# Changing a nanobody against a single-stranded DNA-binding protein

A tyrosine on a strand, just ahead of a proline-containing loop, marks one side of the site on this single-stranded DNA-binding protein from the PVC group of bacteria. On the other side is a helix that presents two glutamates and a leucine. The binder is a nanobody, numbered sequentially along its chain rather than by an antibody scheme. All structures and outcomes here are predictions, and none has been checked by experiment.

Target sequence: MASLNKVYLIGNLTRKPELRYTPSGTPVAEFGLAVNRHYTTSGGEKRRDTCFVEVTVWRNKAELCYEHLDKGSPIFIEGRLELDTWETRNGERRSKLRVVADNLQLLSKNDKRNSDDDADMDYDEVDEEQKED

Starting nanobody: QVQLQESGGGLEQPGGSLRLSCATSGVISSINVIGWYRQAPGKQRELVATFYRRKKIFYADFVEGRFTISRDNAKNTVYLQMNGLRPEDTAVYYCHARTLDSARWTGYDYWGQGTQVTVSS

Predicted structure:
């Protein structure tokens, strides 16, 4: 057994997925996931901690994420960790750990977040900060 | 199942224009993604332009205003208007469609046979 790289997460999206296409036409979607952990302190108090993870989804599942998910959507993810590394113009190394999804499962029923906003996909006007709320 | 039939390819001079057509066998509004790819000899197939859902359009960087994708829902046809043709646009152009199945959390891809576009040098 040479290696194992698997991650299983259940959490809520921190934003609506972004959808783009590579030059070869492969769809990719990106979004954040908030994963809560509940625990009890040594003093008996109940606390909650949240881990924020960036998720990348490839191919047709990417388009399904864009179509069906929104900020707050609960989702199950089976995937793997990937580390992106690059060098800035100043020569500094930067890295970003993300989860690349192999499988996903929508966990919510069909309910939208409260207030069915007017974010009708027919309008590509991008004055979002005033229309979001 | 979706069947796709391209037409409109041919030989053109640099700077010329061609309009490609792709007829679909199904109702085009039920297709989630539809558009055009191209493949030159010895190169990988690459995206040219595609519709996501009827409203969002993606163009490859190399298109940069020269090509326009459009659709006629009544005729179940998608078009690629190609202007400002260059020799590097020479390739087989493929119509592509994708249907998405949210219940199975998957998608299905369909490809046409391709139509040759040749731009003389």
């Amino acid at each position: 057994m040479a290696s194992l790289n698997k991650v299983y997460l259940i959490g809520n999206l921190t934003r609506k997925p972004e959808l783009r296409y590579t030059p070869s036409g492969t769809p990719v979607a990106e979004f954040g996931l908030a994963v809560n952990r509940h625990y009890t302190t040594s003093g008996g108090e109940k606390r909650r901690d949240t881990c924020f993870v960036e998720v990348t989804v490839w191919r047709n599942k990417a388009e399904l994420c864009y179509e069906h998910l929104d900020k707050g959507s609960p989702i199950f993810i089976e995937g793997r960790l990937e580390l992106d590394t690059w060098e800035t113009r100043n020569g500094e190394r930067r890295s970003k750990l993300r989860v690349v999804a192999d499988n996903l499962q929508l966990l919510s029923k069909n309910d939208k977040r409260n207030s069915d906003d007017d974010a009708d996909m027919d309008y590509d006007e991008v004055d979002e900060e005033q229309k979001e709320d | 199942q979706v069947q796709l039939q391209e037409s409109g390819g041919g030989l053109e001079q640099p700077g010329g224009s061609l309009r490609l057509s792709c007829a679909t066998s199904g109702v085009i509004s039920s297709i989630n993604v539809i558009g055009w790819y191209r493949q030159a000899p010895g190169k990988q197939r690459e995206l040219v332009a595609t519709f996501y859902r009827r409203k969002k359009i993606f163009y490859a960087d190399f298109v940069e205003g020269r090509f326009t994708i459009s659709r006629d829902n009544a005729k179940n046809t998608v078009y690629l208007q190609m202007n400002g043709l260059r020799p590097e646009d020479t390739a087989v152009y493929y119509c592509h469609a994708r249907t998405l199945d949210s219940a199975r959390w998957t998608g299905y891809d369909y490809w046409g046979q391709g139509t040759q576009v040749t731009v003389s040098s």

In the starting model, framework residues Y37 and L47 meet the target around Y21, P23 and G25. CDR2 spans target L19, Y21 and the helix, while CDR3 lies along the helix from N60 to H68. Each mutant is compared with the working design, the best one so far, and every change is in the nanobody.

## 1. N32L/R98V

N32 in CDR1 only grazes target E67, whereas R98 in CDR3 lies against target E63 and forms a salt bridge with it. The mutant scores far below the working design and has no reliable pose. Leaving the glutamate without its positive partner is a plausible cause, although the two changes cannot be separated.

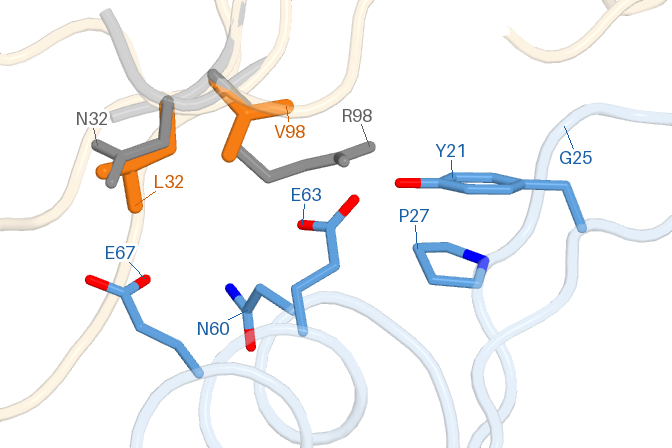
N32L/R98V overlaid on the earlier pose near target N60, E63 and E67, with old side chains gray, new ones orange and target residues blue. Each close-up shows one of several predicted models, with close polar atoms joined by dashes; the text follows the consensus of the predictions, so the two can differ.

## 2. N32F/W105Y

N32 sits at the edge of target E67, and W105 in CDR3 covers target K61, L64, C65, H68 and L104. The pair is predicted to be strongly deleterious, leaving the placement uncertain. A tyrosine hydroxyl may suit this largely nonpolar patch poorly, or phenylalanine may crowd the glutamate.

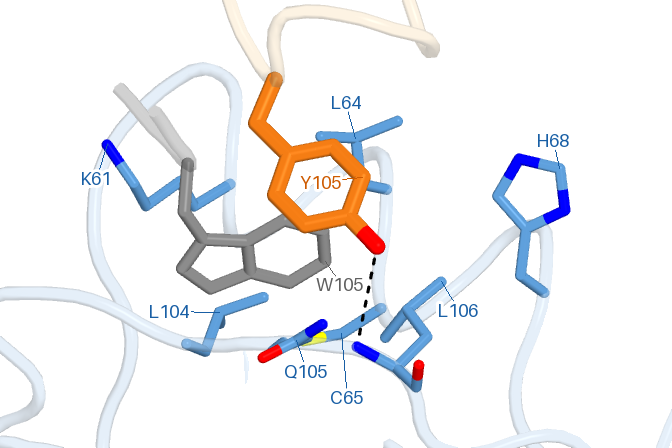
W105Y with target K61, L64, C65, H68 and L104.

## 3. S102N/G107S

In CDR3, S102 rests on target H68, and the backbone of G107 hydrogen-bonds to target N60. The modelled interface deteriorates, and no dependable pose emerges. Both replacements add bulk, and serine may also restrict a backbone shape that glycine allows.

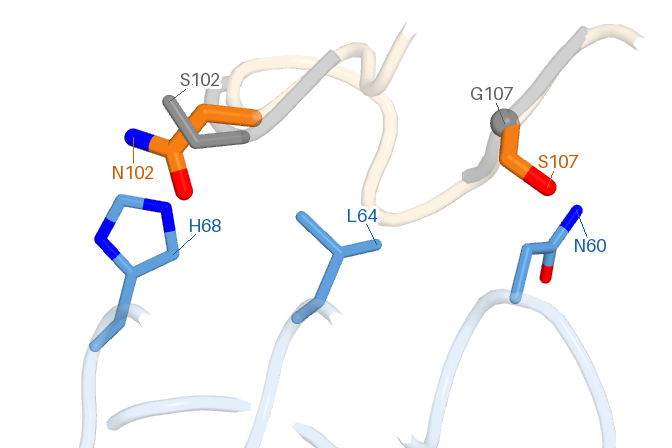
S102N/G107S overlaid on the earlier pose beside target N60, L64 and H68.

## 4. T106V

T106 in CDR3 makes only glancing contact with target N60 and L64. This mutant scores below the working design and cannot be placed with confidence. Valine is similar in shape, so the missing hydroxyl may matter to the loop, but such light contacts do not explain the result.

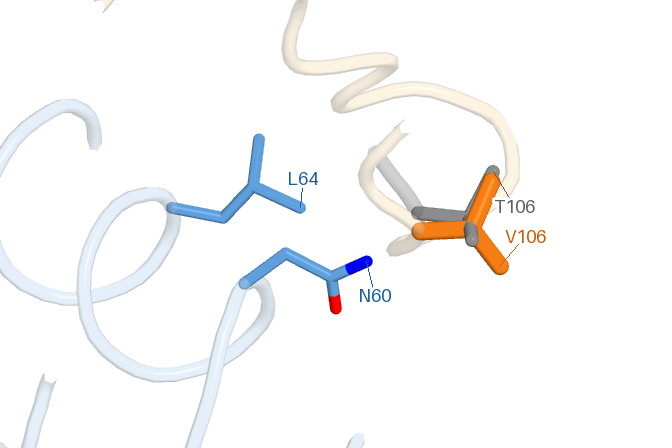
T106V overlaid on the earlier pose near target N60 and L64.

## 5. Y52K/D101I

Y52 in CDR2 nestles against target L19, E63 and Y66, while D101 in CDR3 just brushes target L64. The modelled interface deteriorates sharply, with no trustworthy pose. Despite the acidic helix nearby, lysine probably cannot replace the broad surface of a ring, though D101I may also contribute.

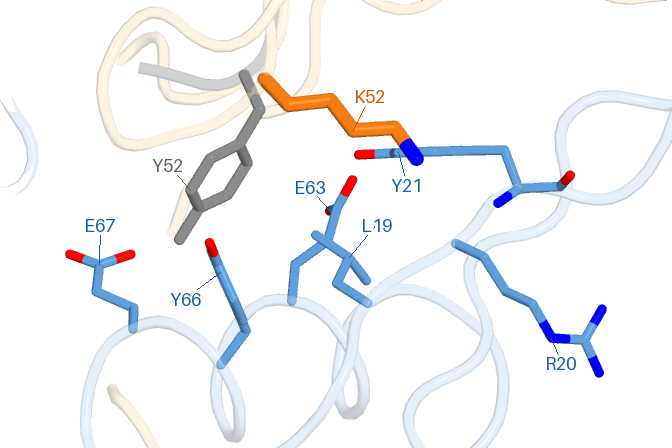
Y52K overlaid on the earlier pose among target L19, E63, Y66 and E67.

## 6. L100V

L100 in CDR3 presses against target E63 and L64. Shortening it is predicted to be strongly deleterious, and the complex has no well-defined arrangement. Valine branches closer to the backbone and probably cannot reach the helix as leucine does.

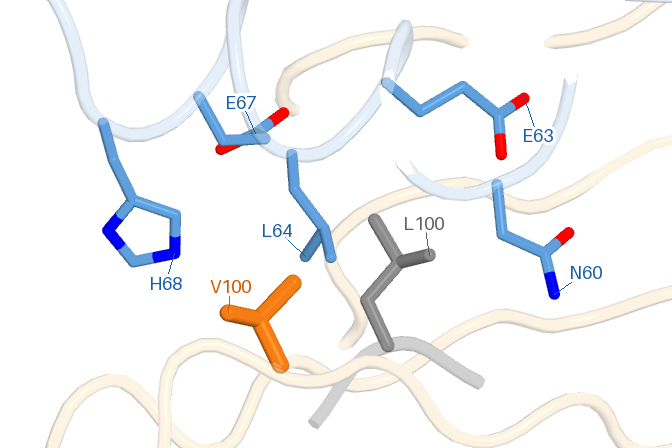
L100V facing target E63, L64 and E67.

## 7. S102R

The small S102 side chain contacts target H68. With arginine there, the design scores below the working design and its pose is unresolved. A long, charged side chain may be hard to accommodate so close to the histidine.

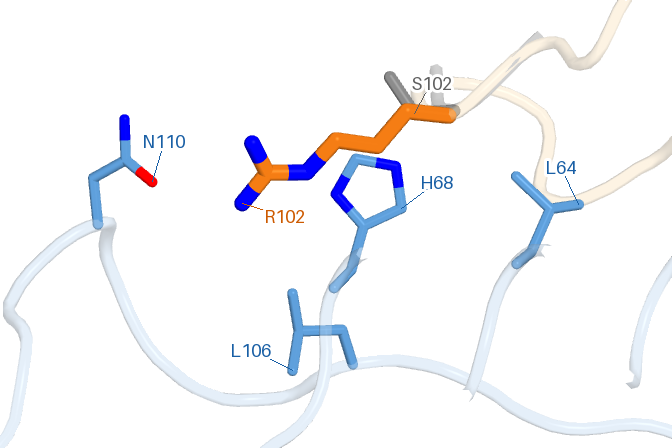
S102R overlaid on the earlier pose near target L64, H68 and L106.

## 8. F58N

F58 in CDR2 lies on the target strand at L19 and Y21. The change is predicted to be deleterious and yields no reliable model of the complex. A short polar amide is likely a poor substitute for a ring against leucine and tyrosine.

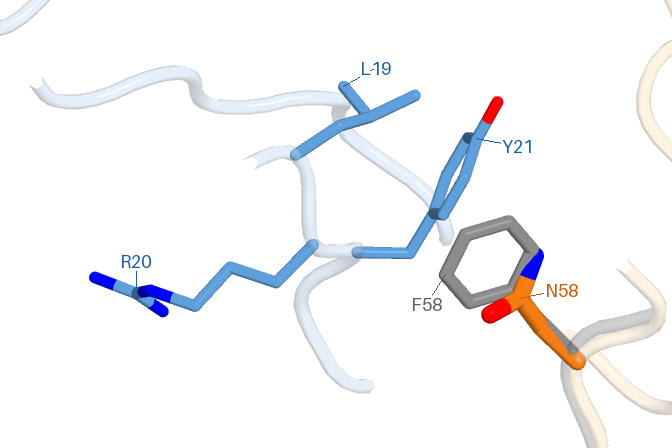
F58N overlaid on the earlier pose beside target L19, R20 and Y21.

## 9. L100F

This change enlarges L100, which touches target E63 and L64. The mutant falls far below the working design, again without a settled pose. Since valine also fares badly, the position appears to need the particular shape of leucine, beyond being hydrophobic.

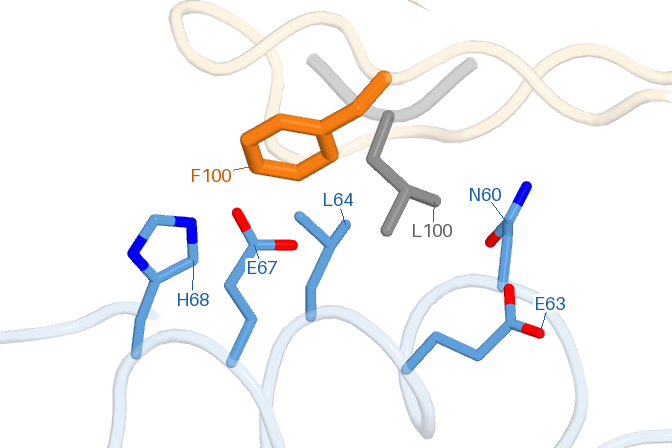
L100F overlaid on the earlier pose against target E63, L64 and E67.

## 10. K55N/G107H

K55 in CDR2 has no persistent target contact, and G107 makes its backbone hydrogen bond to target N60. The modelled interface deteriorates, and the placement is doubtful. Both mutants that replace G107 lose ground, suggesting that the loop prefers glycine, but neither tests it alone.

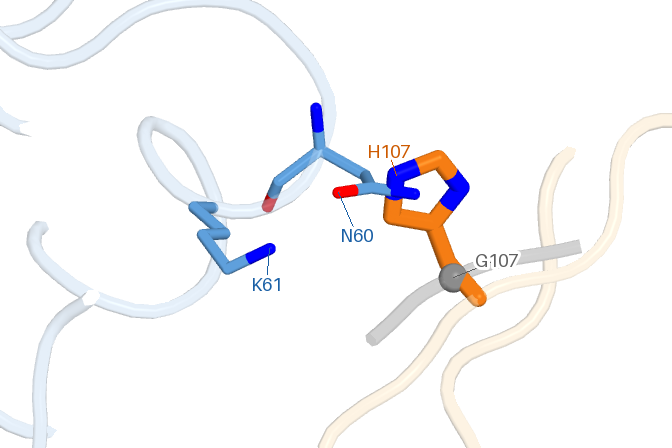
G107H overlaid on the earlier pose near target N60 and K61.

## 11. Y52F/W105F

Y52 contacts target L19, E63 and Y66, and W105 contacts target K61, L64, C65, H68 and L104. The mutant scores far above the working design and takes its place. F52 keeps the same partners, while F105 gives up target H68 and reaches target L106. Each change removes a polar group but retains a ring, which may suit these leucine-containing surfaces. How the gain divides between them is unknown.

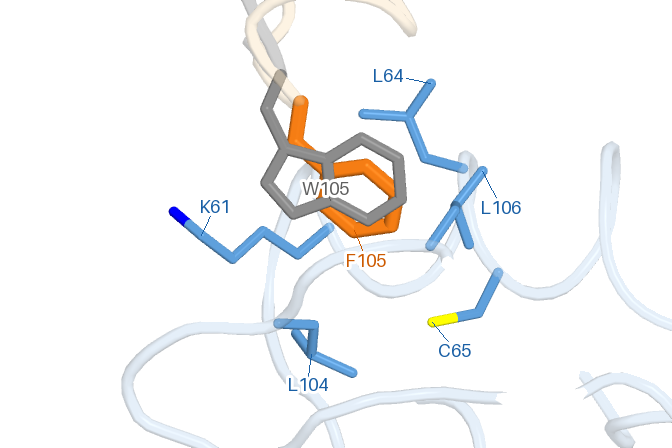
W105F with target K61, L64, C65, L104 and L106, the old binder overlaid on the new pose.

## 12. I34V/K56A

I34 in CDR1 has no lasting contact with the target, and K56 in CDR2 skims target Y66. The pair is predicted to be beneficial, and both changes join the working design. Neither new side chain touches the target steadily, but nanobody I57 now rests on target L19, Y21 and Y66. Meanwhile, nanobody F58 leaves target L19, and nanobody Y37 loses its hydrogen bond to the backbone of target G25. The benefit seems indirect, perhaps because CDR2 settles differently.

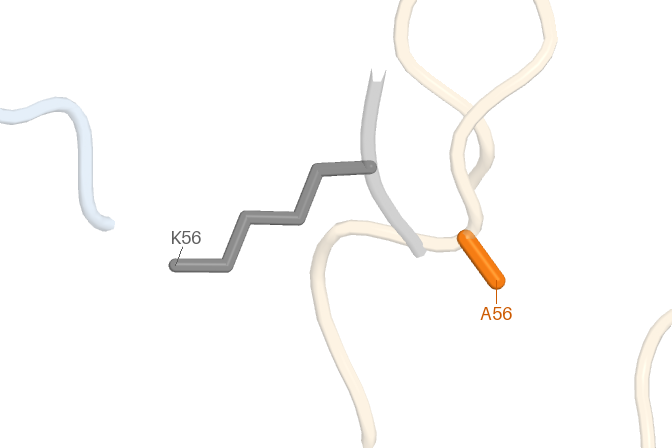
K56A, the old binder overlaid on the new pose, with no target residue close enough to draw.

## 13. T50I/F52N

In CDR2, T50 touches target Y21, and F52 now sits among target L19, E63, Y66 and E67. The modelled interface deteriorates. I50 still meets Y21, but N52 only grazes Y66, and nanobody I57 loses target L19 and Y66. Removing the ring is the likelier cause, since it may both cover the target and support the neighboring contacts.

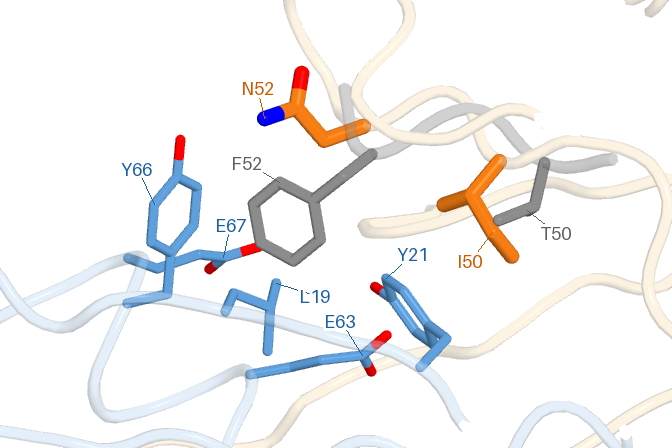
T50I/F52N with target L19, Y21, E63, Y66 and E67.

## 14. I57L/R98I

I57 lies across target L19, Y21 and Y66. R98 contacts and salt-bridges target E63, and in this design also hydrogen-bonds to target N60. The mutant scores far below the working design and lacks a credible pose. As in mutant 1, a nonpolar residue displaces the partner of E63, although leucine may also fit position 57 poorly.

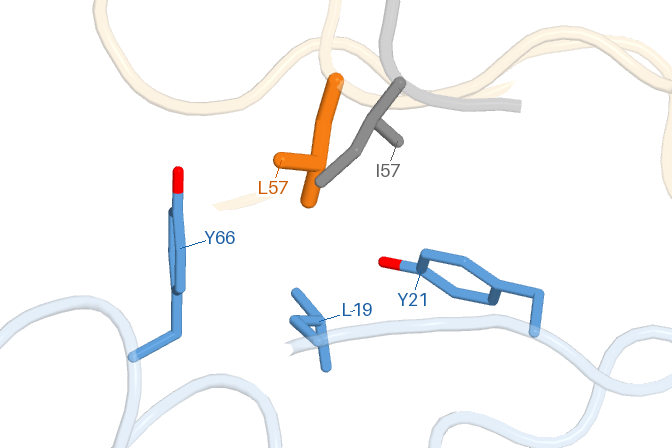
I57L beside target L19, Y21 and Y66.

## 15. R53K

R53 in CDR2 forms a salt bridge with target E67. The change is predicted to be neutral, and the working design keeps arginine. Lysine makes the same bridge, suggesting that either positive side chain serves here.

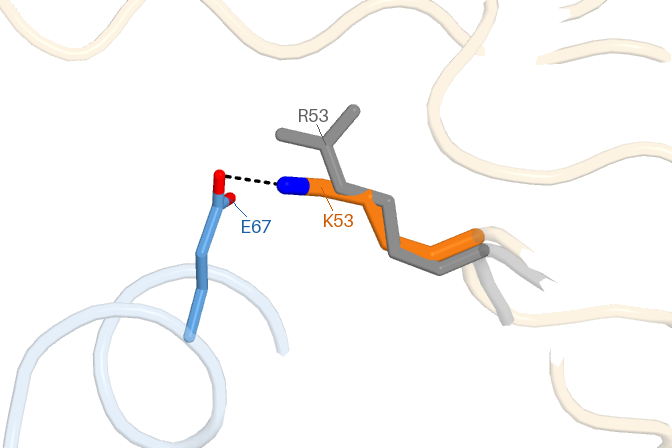
R53K opposite target E67.

## 16. R98V/F105Q

R98 engages target N60 and E63, while F105 covers target K61, L64, L104 and L106. Together the changes are predicted to be strongly deleterious, and no convincing pose remains. The pair removes a salt bridge and puts a polar amide on a leucine-rich patch, either of which could account for the decline.

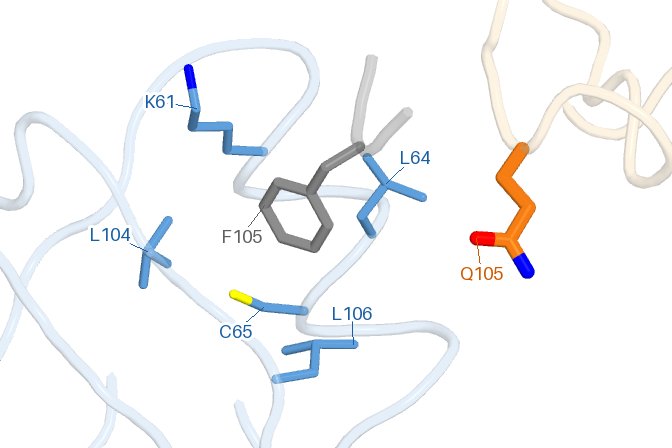
F105Q overlaid on the earlier pose near target K61, L64, L104 and L106.

## 17. F52L/F105G

F52 contacts target L19, E63, Y66 and E67, and F105 contacts target K61, L64, L104 and L106. The modelled interface deteriorates greatly. L52 retains only E67, and G105 just brushes target N60 and K61. Nanobody L100 gains target N60, but N32 loses a hydrogen bond to target E67, and I57 loses target L19 and Y66. Both nonpolar patches are left less covered, which probably explains the drop.

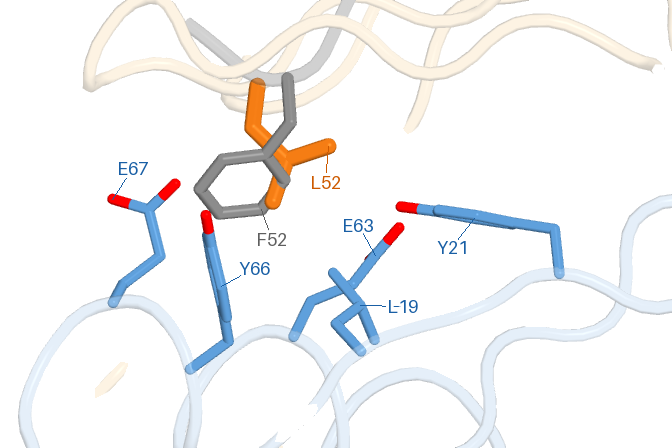
F52L with target L19, Y21, E63, Y66 and E67.

## 18. F105L

F105, lying on target K61, L64, L104 and L106, is changed alone. The mutant scores above the working design and replaces it. L105 touches only L64 and L104, and nanobody R98 and G107 both lose their hydrogen bonds to target N60. These reduced contacts do not explain the gain, although leucine may fit the two target leucines more comfortably than a ring does.

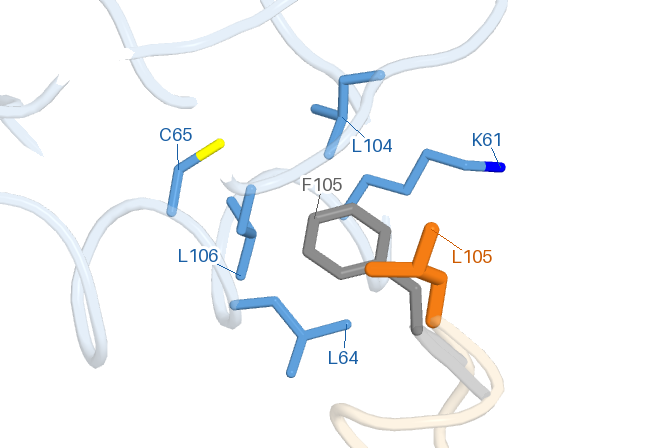
F105L with target K61, L64, C65, L104 and L106.

## The resulting design and what the target favors

The best design carries I34V/Y52F/K56A/W105L. It scores far above the starting nanobody, and its interface is predicted with confidence.

Final nanobody: QVQLQESGGGLEQPGGSLRLSCATSGVISSINVVGWYRQAPGKQRELVATFFRRKAIFYADFVEGRFTISRDNAKNTVYLQMNGLRPEDTAVYYCHARTLDSARLTGYDYWGQGTQVTVSS

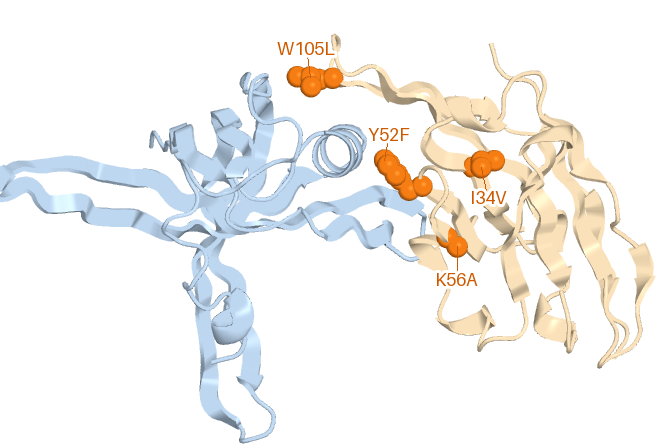
The final complex, with the target pale blue, the nanobody pale orange and side chains that differ from the start as orange spheres.

The predictions favor nonpolar cover on two patches. Around target L19, Y21 and Y66, the nanobody does best with phenylalanine at 52 and 58 and isoleucine at 57, with V34 and A56 possibly helping indirectly. On target L64 and L104, it does best with leucine at 105, while leucine at 100 fits against target E63 and L64. The untested framework residues Y37 and L47 remain on the target loop.

The predictions also favor positive partners for the helix glutamates: arginine at 98 for target E63, and arginine or lysine at 53 for target E67. Nanobody N32 adds a hydrogen bond to E67, whereas hydrogen bonds to target N60 appear dispensable.

The clearest changes to avoid, each tested alone, are valine or phenylalanine at 100, asparagine at 58, arginine at 102 and valine at 106. Paired changes argue more tentatively against removing the ring at 52 or the charge at 98, replacing N32 or G107, and putting a polar side chain or glycine at 105.